Biochemist: The target is a DUF1876 domain-containing protein from Actinomycetota: MMKAHFTGQTRDGRTVTWERGEWSGDPTLVRQADALRRDDDSMRGIATAIAAVVGADGQVSEALRQALDGD

The starting nanobody is: QVQLVESGGGLVQAGGSLRLSCAASGNIRRIESMGWYRQTPGSQRELVATIDAIGGSLAGNTNYVDSVKGRFTISGDNAKNTVYLQMSSLKPEDTAVYYCNLRTRTRIPGLRLGYWGQGTQVTVSS

Computed backbone of the complex, before any changes:
């Protein structure tokens, strides 16, 4: 699966999603993730920003996990 | 993909016992810890018990919230990729949805990932 639909969800249920260059979800999470991404549009950069924003108490989609920790 | 499935919840009288199970499936790497959390309506999900991984095995340090110490025991069975919560001397205030949690390290220093189950209801009647 070469195109990614990256989603993260915080422990309290708020979400942030990146698909085909567009953010969606909770406005605060989007702002935070976009700030952490800076200008890095790579799949790894986007995935890292989302994972960092939702934190270890949250969860992330399988596509996102593969971008960070896949072989 | 990684999935966590809880079981063992139900209705029990005060003073009773239940054993919760959480089966983890999928290609799980870099396990840091597993644990149990619980949530009542109107409250945040709270830690109940955790067990650390040592060398890939759930055999490390355990931690408990004070209100369950001496009554609940967390343990792991690596052959079944399963963690358990043995609950004894149950009280009505233990009534909650219990969630299994898995925390992993990543190849990126300082970055952790979490996984959650769907939850299992425990109801303790007086």
């Amino acid at each position: 699966m070469m195109k990614a639909h990256f989603t993260g969800q915080t422990r309290d249920g708020r979400t942030v999603t990146w698909e085909r260059g567009e953010w969606s979800g909770d406005p605060t999470l989007v702002r935070q993730a976009d700030a952490l991404r800076r200008d890095d549009d790579s799949m790894r950069g986007i995935a890292t920003a989302i994972a960092a924003v939702v934190g270890a108490d949250g969860q992330v989609s399988e596509a996102l996990r593969q971008a960070l920790d896949g072989d | 993909q990684v999935q966590l499935v809880e079981s063992g919840g139900g209705l029990v009288q005060a003073g009773g016992s239940l054993r919760l199970s959480c089966a983890a499936s999928g290609n799980i790497r870099r396990i840091e810890s597993m644990g149990w959390y619980r949530q009542t309506p109107g409250s945040q999900r709270e830690l109940v018990a955790t067990i650390d991984a040592i060398g890939g095995s759930l055999a490390g340090n355990t931690n408990y919230v004070d209100s369950v110490k001496g009554r609940f025991t967390i343990s792991g069975d690596n052959a079944k990729n399963t963690v358990y919560l043995q609950m004894s001397s149950l009280k009505p205030e233990d009534t909650a949805v219990y969630y299994c949690n898995l925390r992993t390290r990543t190849r990126i220093p300082g970055l952790r990932l979490g996984y959650w189950g769907q939850g299992t209801q425990v109801t303790v009647s007086s």

Structural biologist: All structures and binding outcomes here are computer predictions, not measurements.

Biochemist: The first trial is R30W+R107G. Binder Arg30 in CDR1 and Arg107 in CDR3 form salt bridges with target Asp69. Arg107 also hydrogen-bonds to the target's Gly70 backbone and lies near its Arg44. Does the binder become less sticky?

Structural biologist: Yes, it is predicted to be less sticky, with no reliable pose. Losing positive charge beside the target's acidic tail may contribute, but neither substitution can be singled out.

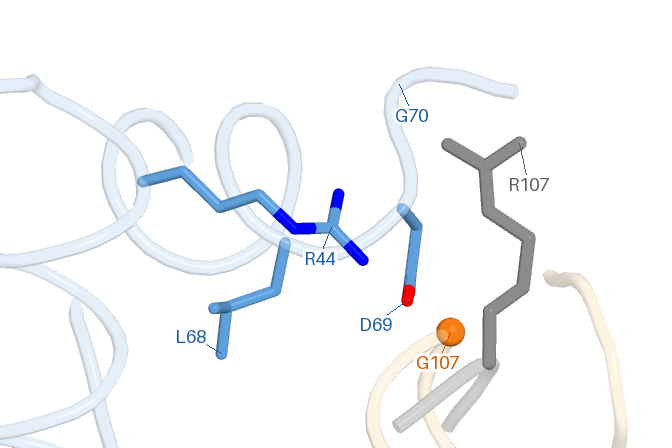
R107G near target Arg44, Asp69 and Gly70, with the old side chain gray, the new residue orange and the target blue. These views use one predicted model apiece and draw its polar contacts as dashes; the text counts only contacts that most of the models share.

Biochemist: R30F+R107Y replaces those same partners of target Asp69 with aromatics. Should it go into affinity maturation?

Structural biologist: No, it is expected to undermine binding. The new contacts are uncertain, but neutral rings cannot form salt bridges, which may matter here.

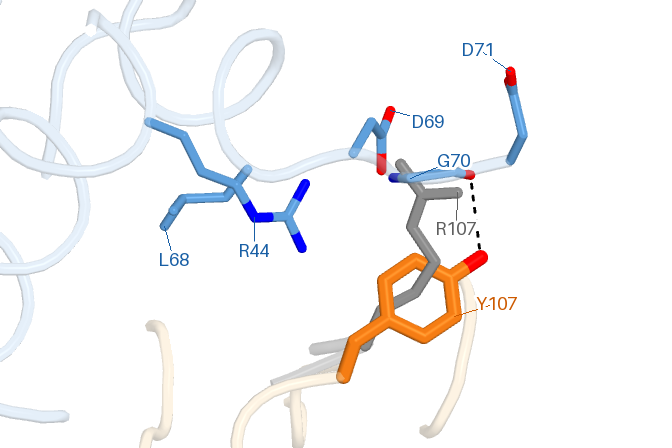
R107Y near target Arg44, Asp69 and Gly70.

Biochemist: R103K+R112V+L113F alters CDR3. Arg103 contacts target Ala56 and pairs with Asp57, Arg112 grazes target Ala56, and Leu113 rests against target Val60 and Arg65. A gain or a loss?

Structural biologist: A predicted loss. Phenylalanine might fit the leucine site poorly, but without a dependable pose the cause stays open.

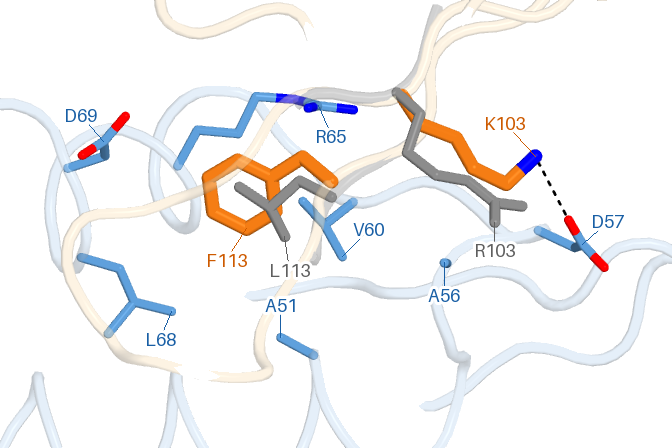
L113F and R103K near target Ala56, Asp57, Val60 and Arg65.

Biochemist: In R29T+L111I+Y115I, CDR1's Arg29 starts out paired with target Asp71. In CDR3, Leu111 covers target Thr48, Ala51, Ala52 and Leu68, while Tyr115 packs against and hydrogen-bonds to target Arg65. Is this variant the better binder?

Structural biologist: No, it is predicted comparable, so the starting design remains the incumbent. Thr29 hydrogen-bonds to target Asp69, Ile111 keeps target Thr48 and Ala52, and Ile115 keeps only the packing. Binder Thr106, Arg107 and Leu113 gain contacts with target Leu68, perhaps offsetting the losses.

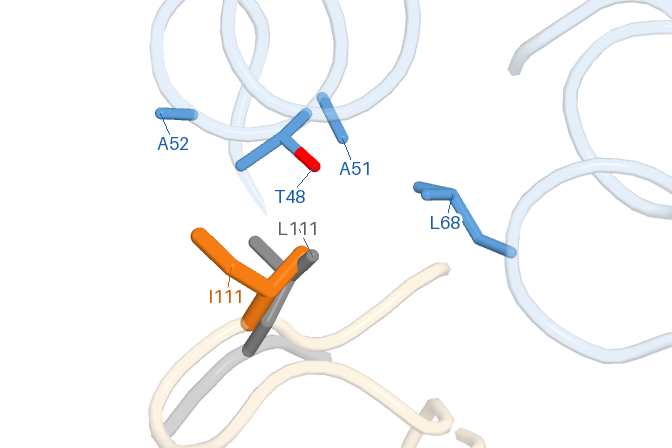
L111I near target Thr48, Ala51, Ala52 and Leu68.

Biochemist: Y115E changes only the tyrosine that hydrogen-bonds to target Arg65. Does the binder become less sticky?

Structural biologist: No, it is predicted to be stickier and becomes the incumbent. Glu115 still lies against Arg65 and now forms a salt bridge with it, while binder Thr104 gains a hydrogen bond to the same arginine. Complementing that charge probably outweighs binder Leu111 losing touch with target Leu68.

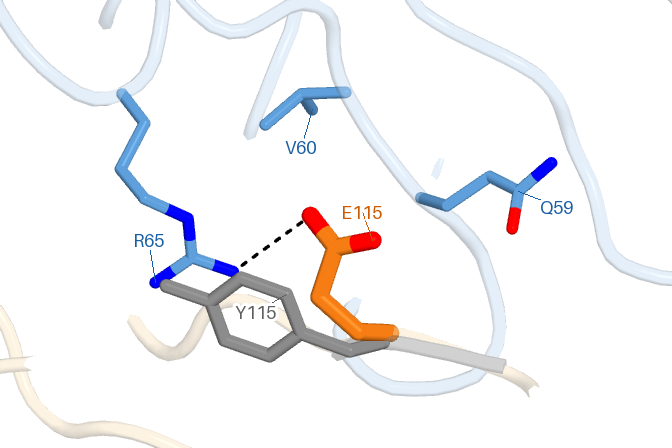
Y115E near target Gln59, Val60 and Arg65.

Biochemist: T104A removes the CDR3 hydroxyl at that new contact with target Arg65. Does it belong in affinity maturation?

Structural biologist: No, it weakens predicted binding and leaves the pose uncertain. Alanine's side chain cannot hydrogen-bond, suggesting that the polar contact matters.

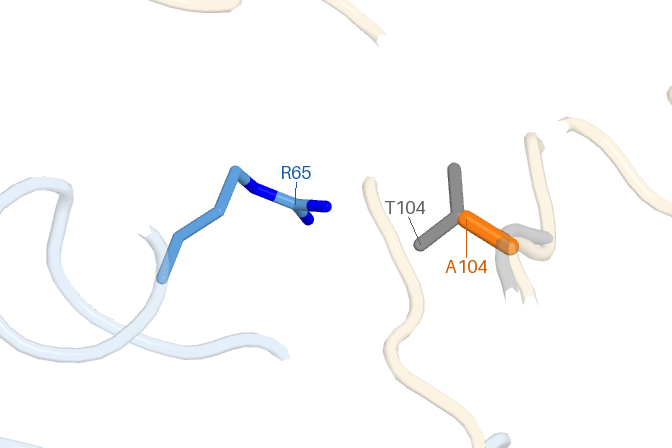
T104A beside target Arg65.

Biochemist: For N27G+R107Y, CDR1's Asn27 has no lasting target contact, while binder Arg107 bonds to the target's Gly70 backbone near its Arg44. Gain or loss?

Structural biologist: A large computed loss, with no trustworthy placement. Tyrosine may be awkward against the target's tail, though glycine could also loosen CDR1.

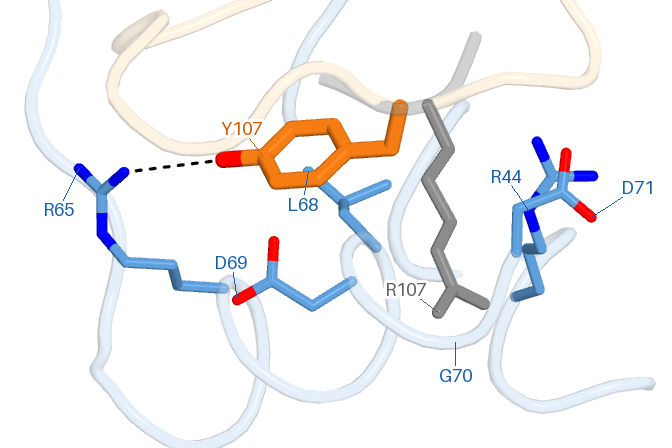
R107Y near target Arg44, Leu68 and Gly70.

Biochemist: T106N replaces a CDR3 threonine resting on target Leu68. Is this predicted to be the better binder?

Structural biologist: No, it is predicted far worse, and its contacts are unresolved. Asparagine is more polar and lacks threonine's methyl group, so it probably suits a leucine neighbor poorly.

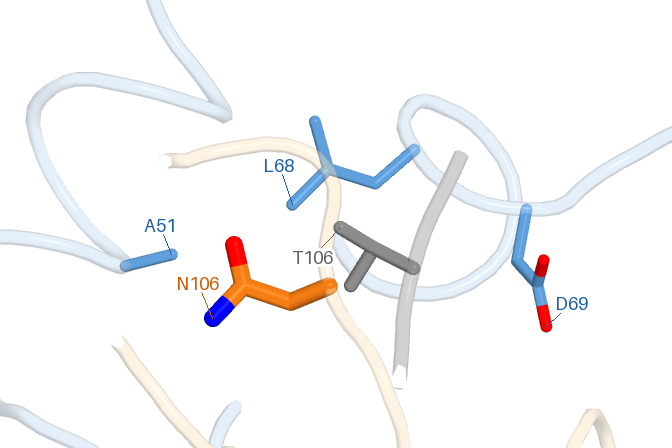
T106N laid onto the earlier design's pose, near target Ala51, Leu68 and Asp69.

Biochemist: In I54V+R103K, CDR2's Ile54 has no persistent target contact, and binder Arg103 meets target Ala56 and Asp57. Is the variant less sticky?

Structural biologist: No, it is modelled as stickier, and both substitutions carry forward. Lys103 preserves the packing and salt bridge, and Val54 still has no regular partner. Binder Arg107 loses its bond to target Gly70 but also its proximity to target Arg44. Reduced repulsion might help, though contacts at the substituted positions don't explain the gain.

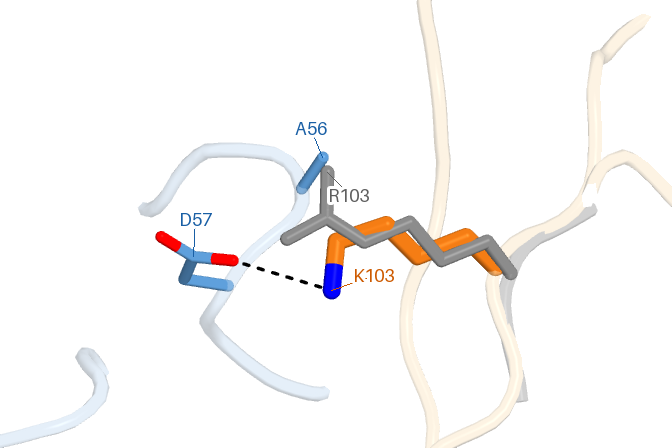
R103K beside target Ala56 and Asp57.

Biochemist: Consider R29K+L111I. Binder Arg29 now only brushes target Asp69 and Asp71, while Leu111 sits on target Thr48, Ala51 and Ala52. Should the pair go into affinity maturation?

Structural biologist: Yes, it boosts predicted binding and joins the incumbent. Lys29 forms a salt bridge with Asp71, and Ile111 retains Thr48 and Ala52. Binder Thr106 gains packing against target Leu68, and binder Ile108 shifts from target Thr48 to Arg44. Either charge pairing or repacking could be responsible.

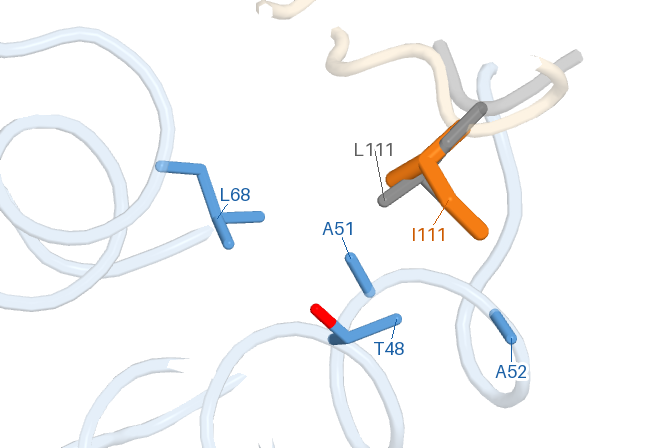
L111I near target Thr48, Ala51 and Ala52.

Biochemist: R105N+I111W changes CDR3's Arg105, which skims target Asp69, and the isoleucine on target Thr48 and Ala52. Would that be a gain or a loss?

Structural biologist: A large predicted loss, without a credible pose. Tryptophan may be too bulky for a helix surface that accepts leucine or isoleucine, although R105N could contribute.

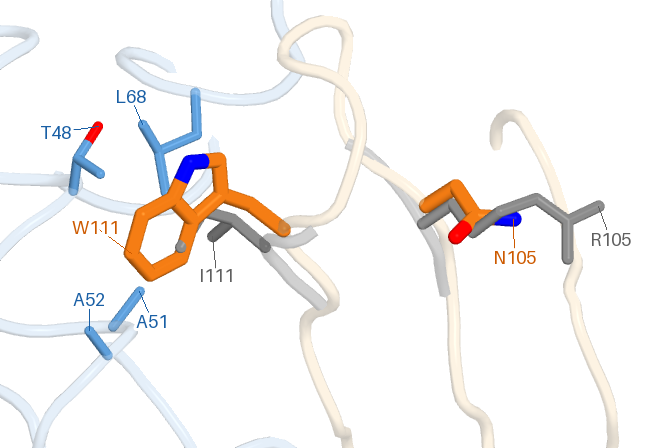
I111W and R105N with target Thr48, Ala52 and Leu68.

Biochemist: I108T replaces the CDR3 isoleucine lying against target Arg44. Is this the better binder?

Structural biologist: No, it is predicted worse. Thr108 only grazes target Arg44 and Thr48, although binder Arg107 gains contact with target Asp71. A hydrophobic side chain probably suits the nonpolar stretch of Arg44 better.

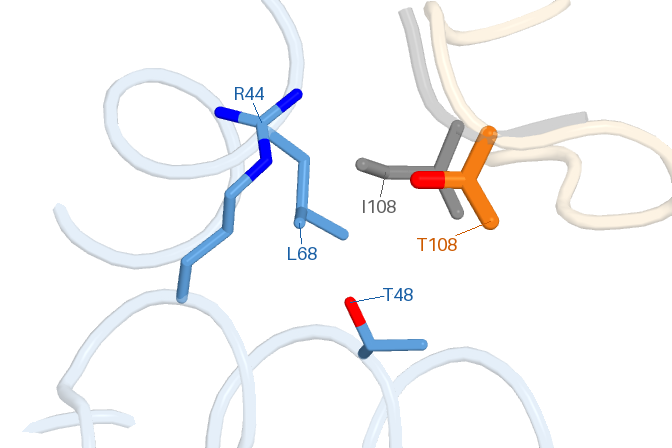
I108T near target Arg44, Thr48 and Leu68.

Biochemist: K103R+T104I changes the lysine on target Ala56 and Asp57, and the threonine bonded to target Arg65. Does the binder become less sticky?

Structural biologist: Yes, far less sticky in the prediction. Arg103 keeps lysine's contacts, but Ile104 merely brushes target Arg65 and Asp69, and framework Tyr37 loses contact with target Arg11. The missing hydrogen bond is a likely cause, as with T104A, though restoring arginine may also cost something.

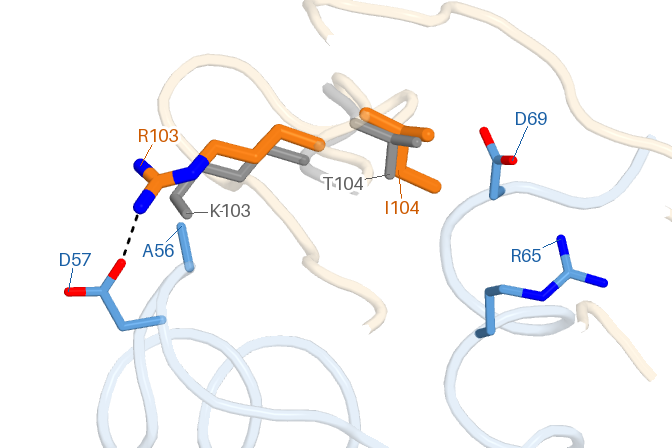
K103R and T104I near target Ala56, Asp57 and Arg65.

Biochemist: In I108V+L113Y+G114M, binder Ile108 contacts target Arg44, and Leu113 contacts target Val60 and Arg65. Neighboring Gly114 lightly touches target Ala56, Gly58, Gln59, Val60 and Arg65. Should these enter affinity maturation?

Structural biologist: No, computed binding falls sharply, and no clear arrangement emerges. Enlarging positions 113 and 114 may crowd the target's loop, but their effects aren't separated.

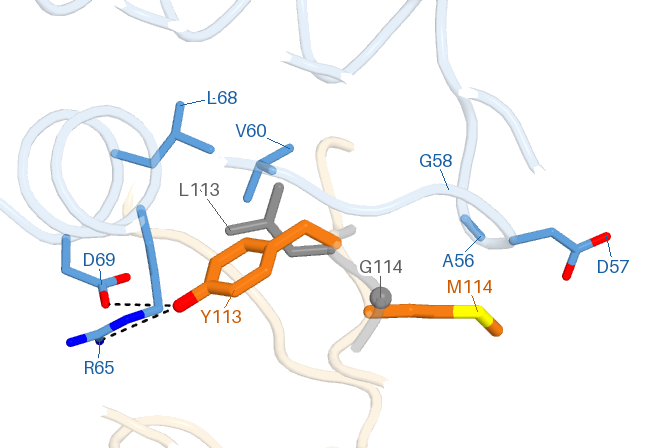
L113Y and G114M near target Ala56, Gly58, Val60 and Arg65.

Biochemist: I108R+R112K replaces the isoleucine against target Arg44 and an arginine skimming target Gly55 and Ala56. Gain or loss?

Structural biologist: A predicted loss. Arg108 still contacts Arg44, but brings like charges together, which is probably unfavorable. Lys112 remains peripheral. Binder Leu113 and Glu115 gain packing against target Leu68 and Arg65 respectively, while binder Tyr37 loses target Arg11.

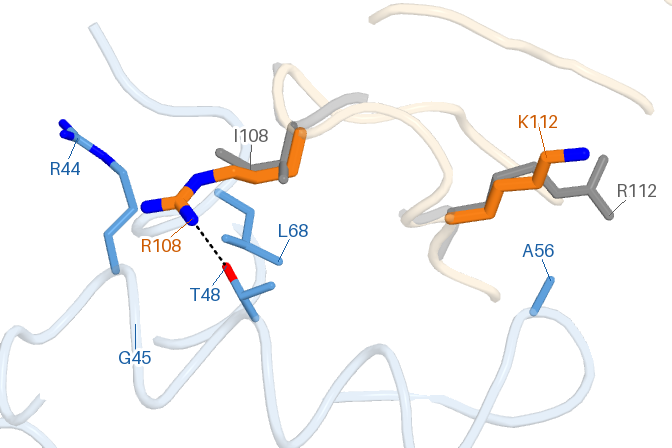
I108R and R112K near target Arg44, Thr48 and Ala56.

Biochemist: In T104D+R107Y+L113W, binder Thr104 bonds to target Arg65, Arg107 grazes target Leu68 through Gly70, and Leu113 rests on target Val60 and Arg65. Is this the better binder?

Structural biologist: No, it is predicted far worse and cannot be placed reliably. Aspartate could in principle pair with Arg65, but it may distort CDR3, or the aromatic rings may not fit.

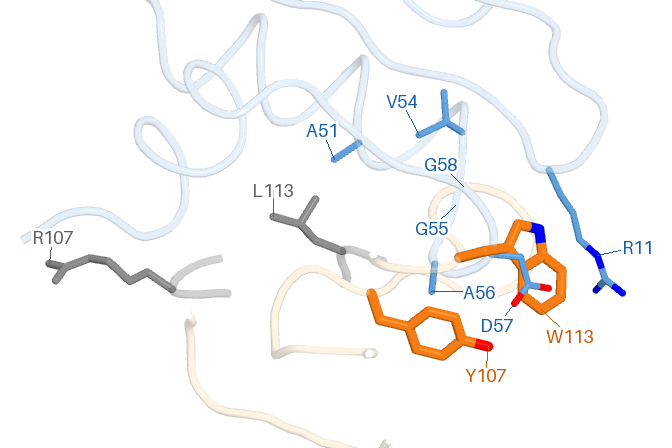
L113W and R107Y laid onto the earlier design's pose, with target Arg11, Ala51, Ala56 and Asp57.

Biochemist: For R105G+R107N+I108V, binder Arg105 brushes target Asp69, Arg107 skims target Leu68 through Gly70, and Ile108 leans on target Arg44. Does the binder become less sticky?

Structural biologist: No, it is predicted stickier and becomes the incumbent. Asn107 hydrogen-bonds to the backbone of target Leu68 and Gly70 and packs against both, while its own backbone bonds to target Arg44. Gly105 and Val108 touch the target only lightly. The new hydrogen bonds plausibly help, perhaps aided by glycine's flexibility, but no substitution is isolated.

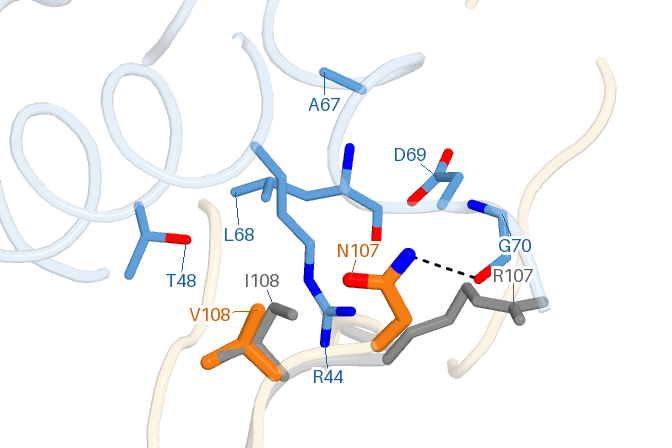
R107N and I108V near target Arg44, Thr48, Leu68 and Gly70.

Biochemist: Which design is best overall?

Structural biologist: That incumbent, carrying R29K+I54V+R103K+R105G+R107N+I108V+L111I+Y115E. It is predicted to bind far better than the start, with a confidently modelled interface: QVQLVESGGGLVQAGGSLRLSCAASGNIKRIESMGWYRQTPGSQRELVATIDAVGGSLAGNTNYVDSVKGRFTISGDNAKNTVYLQMSSLKPEDTAVYYCNLKTGTNVPGIRLGEWGQGTQVTVSS

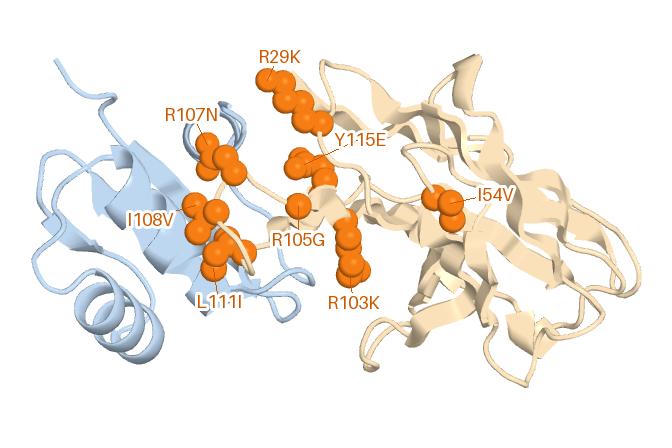
The final complex, with the target pale blue, the binder pale orange and side chains that differ from the start as orange spheres.

Biochemist: What does this target want from a binder?

Structural biologist: The predictions favor an interface carried by CDR3, with locally matched charges. Target Arg65 suits an acid at binder position 115 and a hydrogen-bonding threonine at 104, each supported by a single substitution. Binder Lys103 pairs with target Asp57, while CDR1's Lys29 and Arg30 meet the target's acidic tail. Framework Gln1, Val2, Arg45 and Trp116 add contacts but are untested.

They also favor modestly sized packing residues: Thr106 on target Leu68, Ile111 on target Thr48 and Ala52, Leu113 on target Val60 and Arg65, and an aliphatic residue at 108. Asparagine at 107 appears to suit the target's backbone, though that evidence comes from a combined trial.

They disfavor losing either threonine, or putting a polar or positive side chain at 108 beside target Arg44. Every variant with an aromatic at 107, 111 or 113 is also predicted to bind worse, always alongside other substitutions, so avoiding rings there is a reasonable but unproven precaution.